Researcher: The surface this nanobody covers on CutA, a bacterial divalent-cation tolerance protein, is mostly loops, with the end of a helix and some strand residues.

The target sequence is MSNNTDQLVEEGVLLVLVTCPMDQSEGIASSLLESKLAVCINIIPRVKSFYRWQGKVQQDNESLMLIKCSSDNYRALEESILDMHPYELPEIITVSVSGGLSDYLNWVLHPDKNKSE

The starting binder is AVQLQASGGGFVQPGGSLRLSCAASGFTVSDYSMGWFRQAPGKEREFVSAIFAIRDRTYYADSVKGRFTISRDNSKNTVYLQMNSLRAEDTATYYCARFSSDGRPNREIPENVAVWGQGTQVTVSS

Structure prediction before any mutation:
């Protein structure tokens, strides 16, 4: 009983959160879209970041990227971000999208369907 | 004292290869993120490549990706830059760098370098 639903929910939409320098966020976003690893990316500029690094509390202004992709693409997406990201330990974390407008989620999973524009 | 000794520069024809070495003394290279920058006459010093202390992750400027390879040999306390398919625009003085450990995350910025080596000249000419 318990294992049947696990295999039915293998594919889904992820929200991937990435912080980066403000002057590099658009380049990273464009590259991910051009390589078709992500479908839609929002950029929130001037996010104030507080973090501990090597024993000190640091503060920076960064961009936060909200990346929508299929779970199947995530590992390739992560590798592509690492190739472009200037930070030694970049913040890359994911959240599973539990629901939403079905047509939008289907578009994220199958973006090549019906590109009439 | 902390020192970085860069070597291996020289003259090479387009399409050729060179390997730069950066021998470190006074610290262990595997404990730090290390990198290479270059500066052509009349231009700003620009980032070339880094090897990060975390998992030896490598990172390259777009202009050299696929042609250059950074590595380190911890037994020799040395960082290398293998430069293949060299072009005229690669002509520059190349500087080995140890990055600051104080938490500036962006390794492309020269101001985040804590220790510079002296330069070694690379000239690519037909």
């Amino acid at each position: 009983m318990s294992n049947n639903t696990d295999q039915l929910v293998e594919e889904g939409v992820l929200l991937v959160l990435v912080t980066c320098p403000m002057d590099q966020s658009e380049g990273i976003a464009s590259s991910l879209l051009e390589s078709k690893l992500a479908v839609c990316i929002n950029i929130i500029p001037r996010v104030k970041s507080f973090y501990r690094w090597q024993g000190k509390v640091q503060q920076d202004n960064e961009s936060l990227m909200l990346i929508k992709c299929s779970s199947d693409n995530y590992r390739a997406l992560e590798e592509s971000i690492l190739d472009m990201h200037p930070y030694e330990l970049p913040e890359i974390i994911t959240v599973s999208v539990s629901g939403g407008l079905s047509d939008y989620l289907n578009w994220v999973l199958h973006p090549d369907k019906n590109k009439s524009e | 004292a902390v020192q970085l000794q860069a070597s291996g520069g020289g003259f090479v024809q387009p399409g050729g290869s060179l390997r730069l070495s950066c021998a470190a003394s006074g610290f262990t290279v595997s404990d730090y993120s290390m990198g290479w920058f270059r500066q052509a006459p009349g231009k700003e010093r620009e980032f070339v490549s880094a090897i990060f202390a975390i998992r030896d992750r490598t990172y390259y400027a777009d202009s050299v990706k696929g042609r250059f390879t950074i590595s380190r040999d911890n037994s020799k306390n040395t960082v290398y830059l293998q430069m293949n398919s060299l072009r005229a625009e690669d002509t520059a003085t190349y500087y080995c760098a140890r990055f600051s450990s104080d938490g500036r995350p962006n390794r492309e910025i020269p101001e985040n370098v804590a220790v510079w080596g002296q330069g070694t000249q690379v000239t690519v000419s037909s």

How do they meet?

Modeller: The structures are computed, and every verdict on binding is a prediction drawn from a modelled interface, not a measurement. The binder's CDR2 and CDR3 loops lie against the target stretch from L82 to L89, while CDR1 reaches target E88. Each variant is compared with the best design so far, which I call the template.

Researcher: What do F52K and R57F do together in CDR2?

Modeller: They are predicted to weaken binding. In the template, binder F52 rests against target Y87 and E88, and binder R57 hydrogen-bonds to the target backbone at L82, Y87 and E88. Phenylalanine cannot donate those bonds, but the variant's placement is too uncertain to describe its contacts.

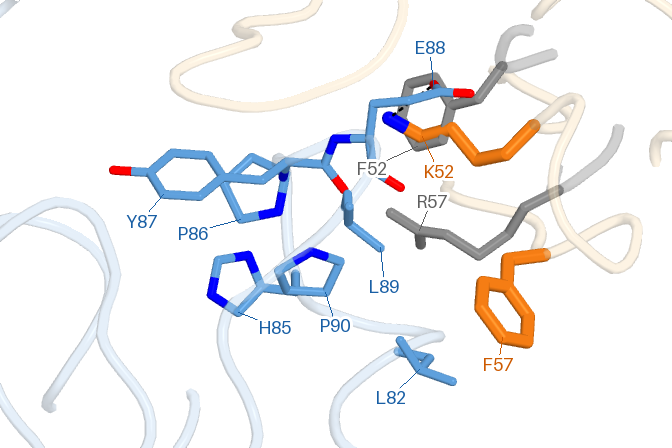
F52K and R57F near target L82, Y87 and E88, with old side chains gray, new ones orange and target residues blue. Here and below, any dashes link polar atoms that lie close in one sampled model; the text goes by what most predictions agree on, which may be fewer bonds.

Researcher: And R57L with Y59T, in the same loop?

Modeller: This variant scores below the template, again without a reliable pose. Binder Y59 normally covers target D83 through P86 and bonds to the M84 backbone. Losing either that broad ring or the arginine's hydrogen bonds could be responsible.

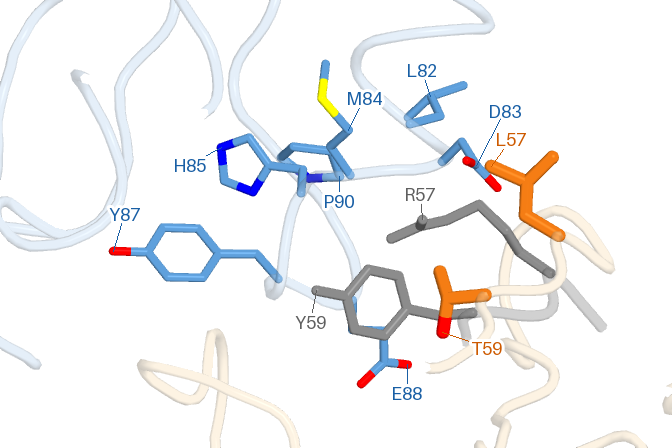
R57L and Y59T beside target L82, D83, M84 and H85.

Researcher: What about S101G in CDR3?

Modeller: Predicted affinity is about unchanged, so the template stays. A backbone hydrogen bond to target Q54 gives way to glancing contact with W53 and Q54, suggesting that this bond contributes little.

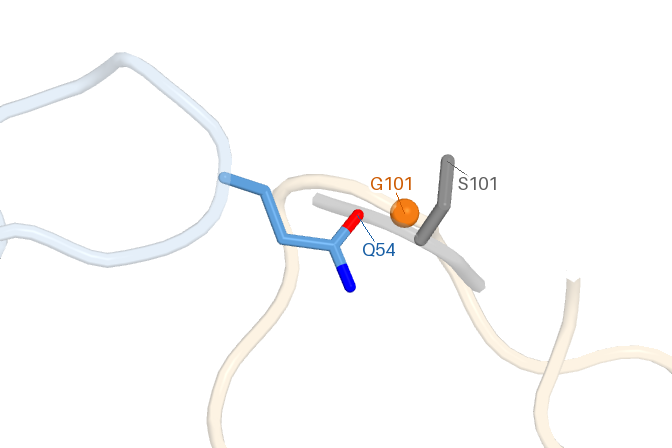
S101G beside target Q54.

Researcher: How does R107V, further along CDR3, fare?

Modeller: It is predicted to strengthen binding and enters the template. Valine gives up the salt bridge to target E88, keeps the backbone bond with P86 and settles against that proline. A compact nonpolar side chain plausibly suits the ring. Elsewhere, binder R57 gains a bond to the target H85 backbone, while binder I54 and Y59 lose hydrogen bonds.

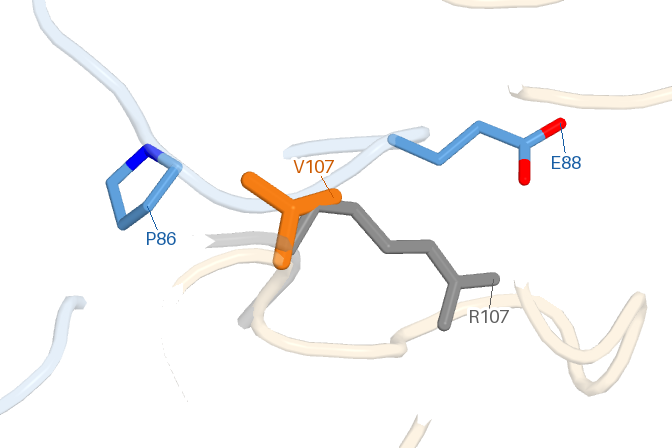
R107V with target P86 and E88.

Researcher: What happens with S33G in CDR1 and D102N in CDR3?

Modeller: The pair scores level with the template and is not kept. Binder position 33 loses its hydrogen bond to target E88, and position 102 goes from bonding and packing with target W53 to a backbone bond alone. A new bond from the binder A53 backbone to target E88 may compensate.

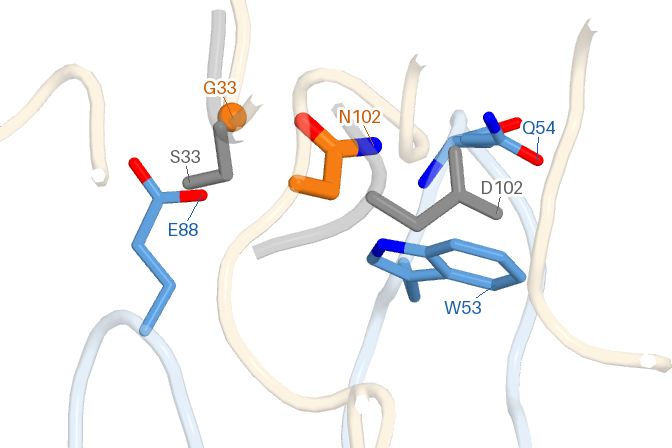
S33G and D102N with target W53, Q54 and E88.

Researcher: And D102I alone?

Modeller: Predicted affinity hardly moves, so aspartate stays. Isoleucine bonds to target W53 through its backbone and leans on E88 instead of the tryptophan. Binder G103 gains a backbone bond with target L89, and binder P105 meets target W53, yet these additions bring no evident benefit.

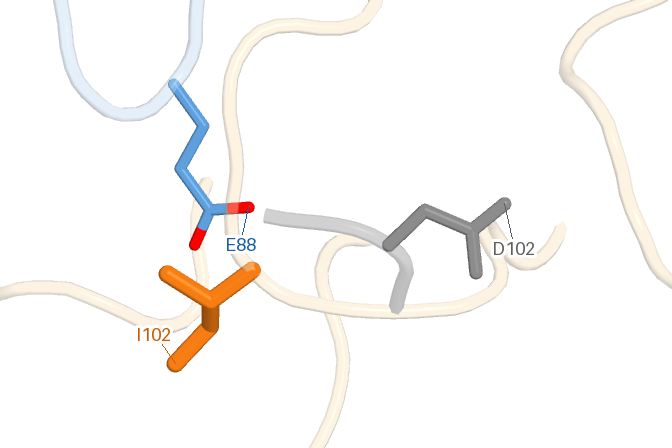
D102I near target E88, with the old binder laid onto the new pose.

Researcher: What does A53R do in CDR2?

Modeller: Predicted affinity increases, and the mutation is carried forward. Alanine only grazes target E88, whereas arginine lies along it and forms a salt bridge. Its length and positive charge both appear to suit this glutamate.

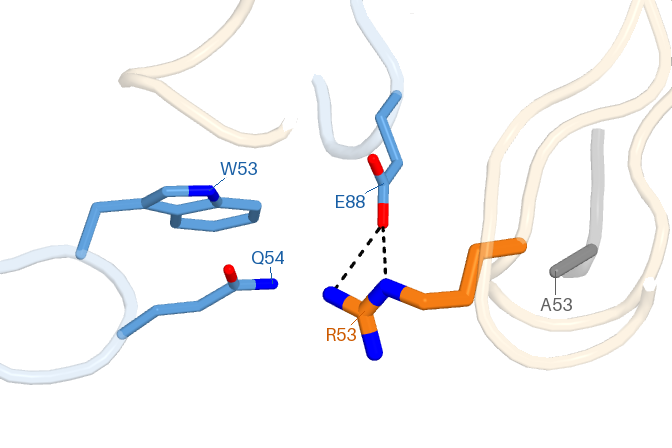
A53R with target W53, Q54 and E88.

Researcher: How about E108T with I109K in CDR3?

Modeller: They are expected to help, and both join the template. Binder position 108 gives up a hydrogen bond to target Q24. At 109, where isoleucine has no stable partner, lysine forms a salt bridge with target D23. Removing an acid and adding a base near that aspartate could each contribute, and neither is tested alone.

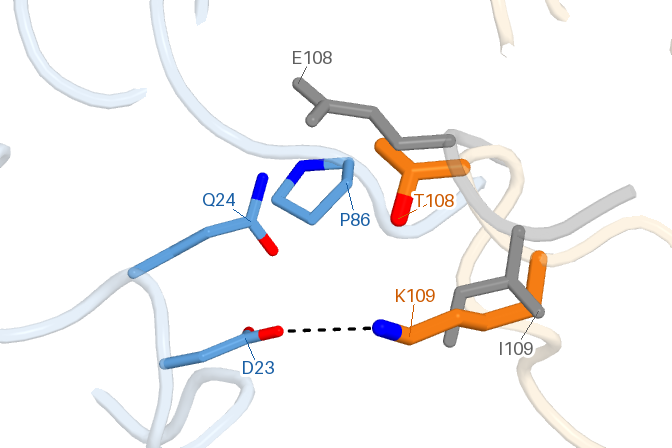
E108T and I109K near target D23, Q24 and P86.

Researcher: What if S101D accompanies D102N?

Modeller: Predicted affinity decreases. Binder residue 101 loses the backbone bond it now makes to target W53, and residue 102 loses its faint contact with W53 and Q58. The lost bond is a possible cause, though the two mutations cannot be separated here.

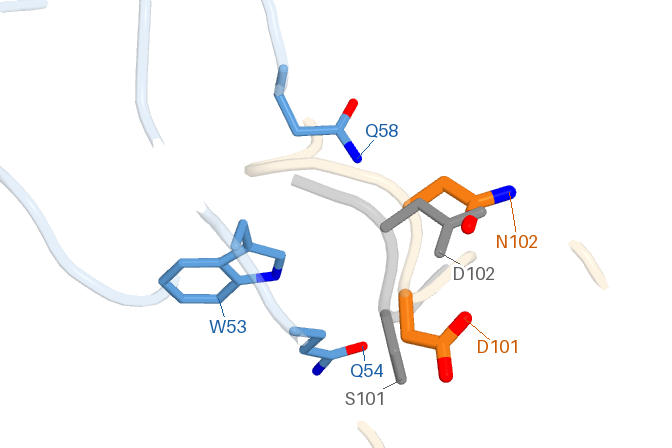
S101D and D102N with target W53, Q54 and Q58.

Researcher: And G103L with R104H, just beyond them?

Modeller: That combination is expected to hurt. Leucine contacts target W53 and L89 but lacks glycine's backbone bond to W53. Binder R104 lies against target Y51, W53 and Y87, makes a backbone bond to Y51 and pairs with E62. Histidine, shorter and mostly uncharged, retains only Y87. The bridge from binder K109 to target D23 also disappears, so polar losses may outweigh leucine's packing.

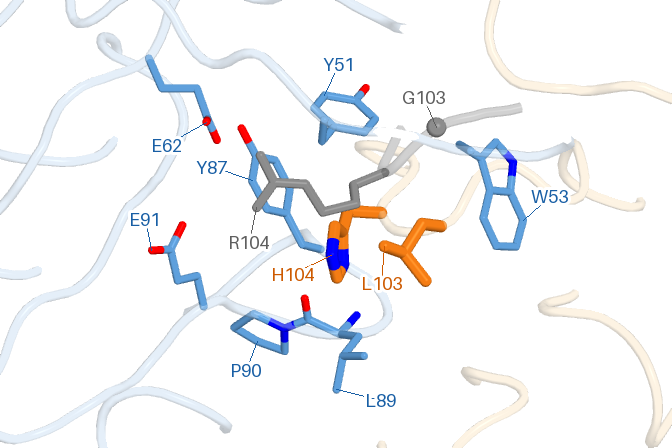
G103L and R104H among target Y51, W53, E62, Y87 and L89.

Researcher: What comes of R57A in CDR2 with S101R in CDR3?

Modeller: The variant scores far below the template. Alanine loses all of binder R57's contacts: hydrogen bonds to the target backbone at L82, H85 and Y87, and packing against L82 and P90. Binder residue 101 keeps its backbone bond to target W53. The visible losses are thus at 57, although S101R may share the cost.

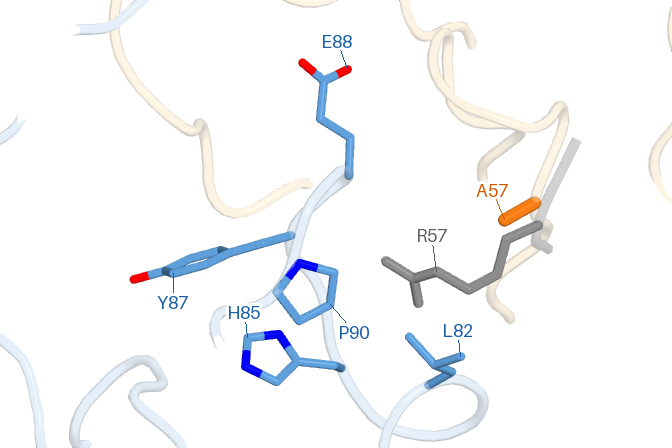
R57A with target L82, H85, Y87 and P90.

Researcher: What does G103I do by itself?

Modeller: It is predicted to weaken binding. Isoleucine reaches target L89, but the backbone bond to W53 goes, as does binder R104's backbone bond to target Y51. Together with the leucine variant, this suggests the loop needs glycine's small size or flexibility here.

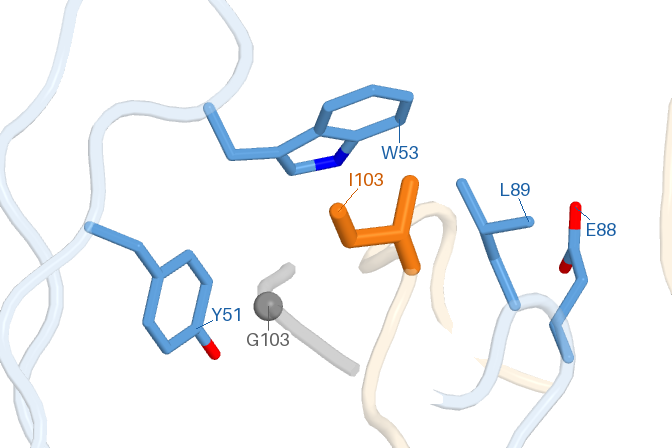
G103I near target Y51, W53 and L89, with the old binder superimposed on the new pose.

Researcher: How do F52Y in CDR2 and V107R in CDR3 fare?

Modeller: Predicted affinity decreases sharply. Tyrosine stays against target Y87 and E88 but trades packing with P86 for a hydrogen bond to its backbone. Arginine regains the E88 salt bridge while losing valine's bond and packing with P86. Binder R53, I54 and R57 also lose packing. Reversing R107V probably costs something, but the tyrosine's share is unknown.

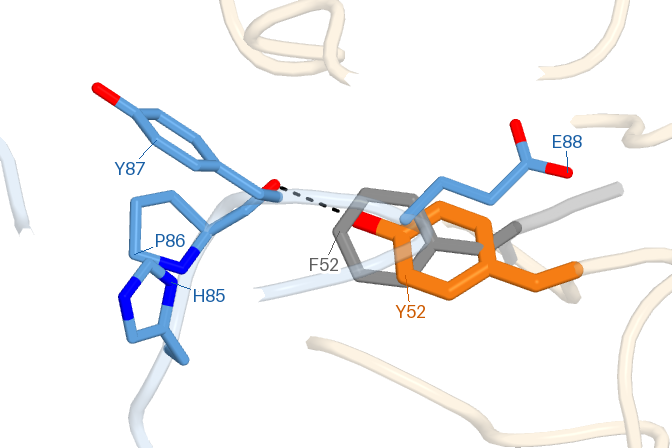
F52Y beside target H85, P86, Y87 and E88.

Researcher: What about S101D with P105S in CDR3?

Modeller: This variant scores above the template and replaces it. The mutated residues' own contacts don't explain why: 101 keeps its backbone bond to target W53, and 105 still just brushes P86 and Y87. Between them, binder D102 gains a bond and packing with target Y51, and binder G103 switches a backbone bond from target W53 to E88. Meanwhile, binder R104 loses its bond to target Y51, and binder R57 leaves target P90. Removing proline may let the loop resettle, but neither mutation is isolated, and S101D with D102N goes the other way.

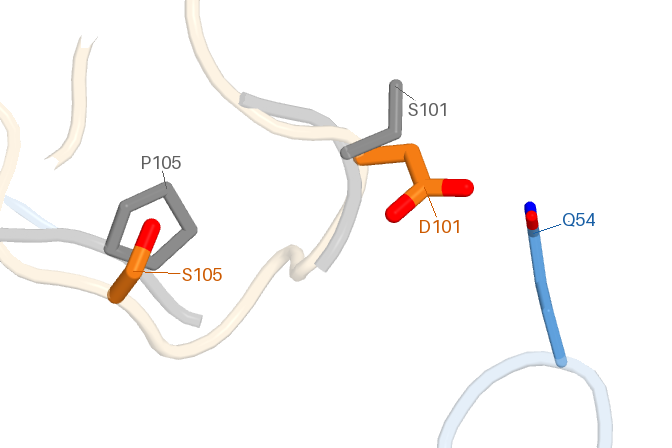
S101D and P105S with target Q54.

Researcher: And R104W with S105R?

Modeller: They are expected to hurt greatly. In the template, binder R104 bonds to target T19, lies against Y51 and Y87, and forms salt bridges with E62 and E91. Tryptophan makes only a backbone bond to W53. Binder R105 takes over the tyrosines and E62, but not T19 or E91, while binder D101 and D102 lose their hydrogen bonds. An arginine one position along seems a poor substitute.

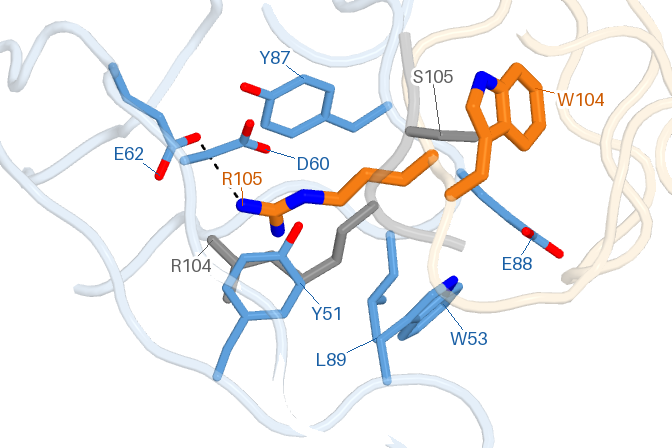
R104W and S105R near target Y51, W53, E62 and Y87, with the old binder overlaid on the new pose.

Researcher: What do F52H and Y59P do in CDR2?

Modeller: They are predicted to weaken binding substantially. Histidine bonds to the target backbone at H85 and Y87 but no longer rests on P86, and proline only skims the surface where tyrosine covers M84 through P86. Binder R57 gains salt bridges with target E79 and D83 but loses its L82 bond. The new polar contacts apparently cannot replace aromatic packing, and proline may also distort the binder's backbone.

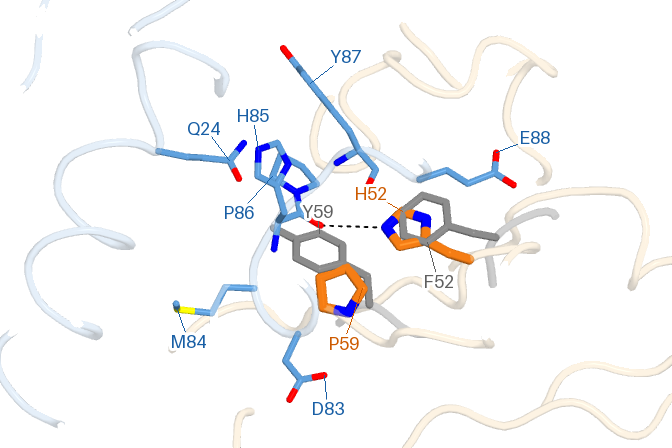
F52H and Y59P along target D83 through E88.

Researcher: What about R53Y in that loop?

Modeller: It scores far below the template. Tyrosine still lies against target E88 but cannot form the salt bridge, and binder D101 now sits close to that like charge. Arginine probably both attracts the glutamate and offsets repulsion between the acids.

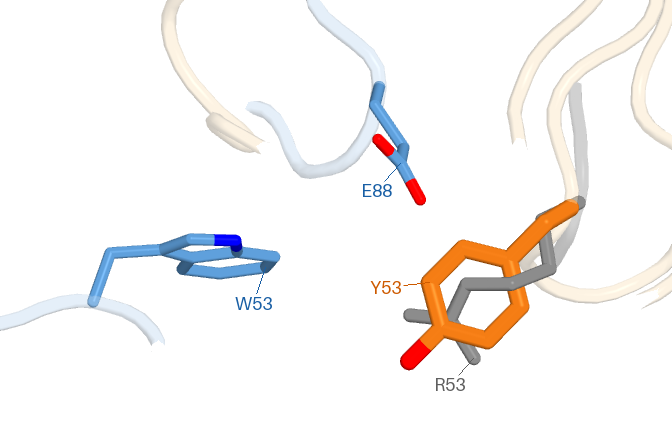
R53Y with target W53 and E88.

Researcher: Which design comes out best overall?

Modeller: The template carrying A53R, S101D, P105S, R107V, E108T and I109K. Its predicted affinity is far above the starting binder's, and its interface is modelled with confidence.

Its sequence is AVQLQASGGGFVQPGGSLRLSCAASGFTVSDYSMGWFRQAPGKEREFVSAIFRIRDRTYYADSVKGRFTISRDNSKNTVYLQMNSLRAEDTATYYCARFSDDGRSNVTKPENVAVWGQGTQVTVSS

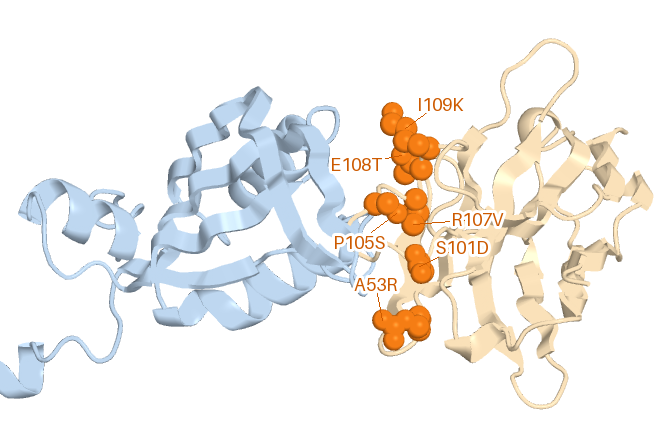
The whole final complex, with the target pale blue, the binder pale orange and side chains that differ from the start as orange spheres.

Researcher: So what does this target want from a binder?

Modeller: The predictions favor well-placed positive charges facing its acids: binder R53 at target E88, binder R104 at target E62 and E91, and probably binder K109 at target D23. Placement matters, since at binder position 107 a valine against target P86 is preferred to an arginine reaching E88.

Along the target stretch from L82 to E88, they favor aromatic cover from binder F52 and Y59, with R57 donating hydrogen bonds to the target backbone, although that evidence comes from paired mutations. Binder positions 33, 101 and 102 tolerate some change, depending on their neighbours. The predictions argue against bulk at 103, shifting the arginine from 104, removing those at 53 or 57, and trading close packing around target P86 for extra polar contacts.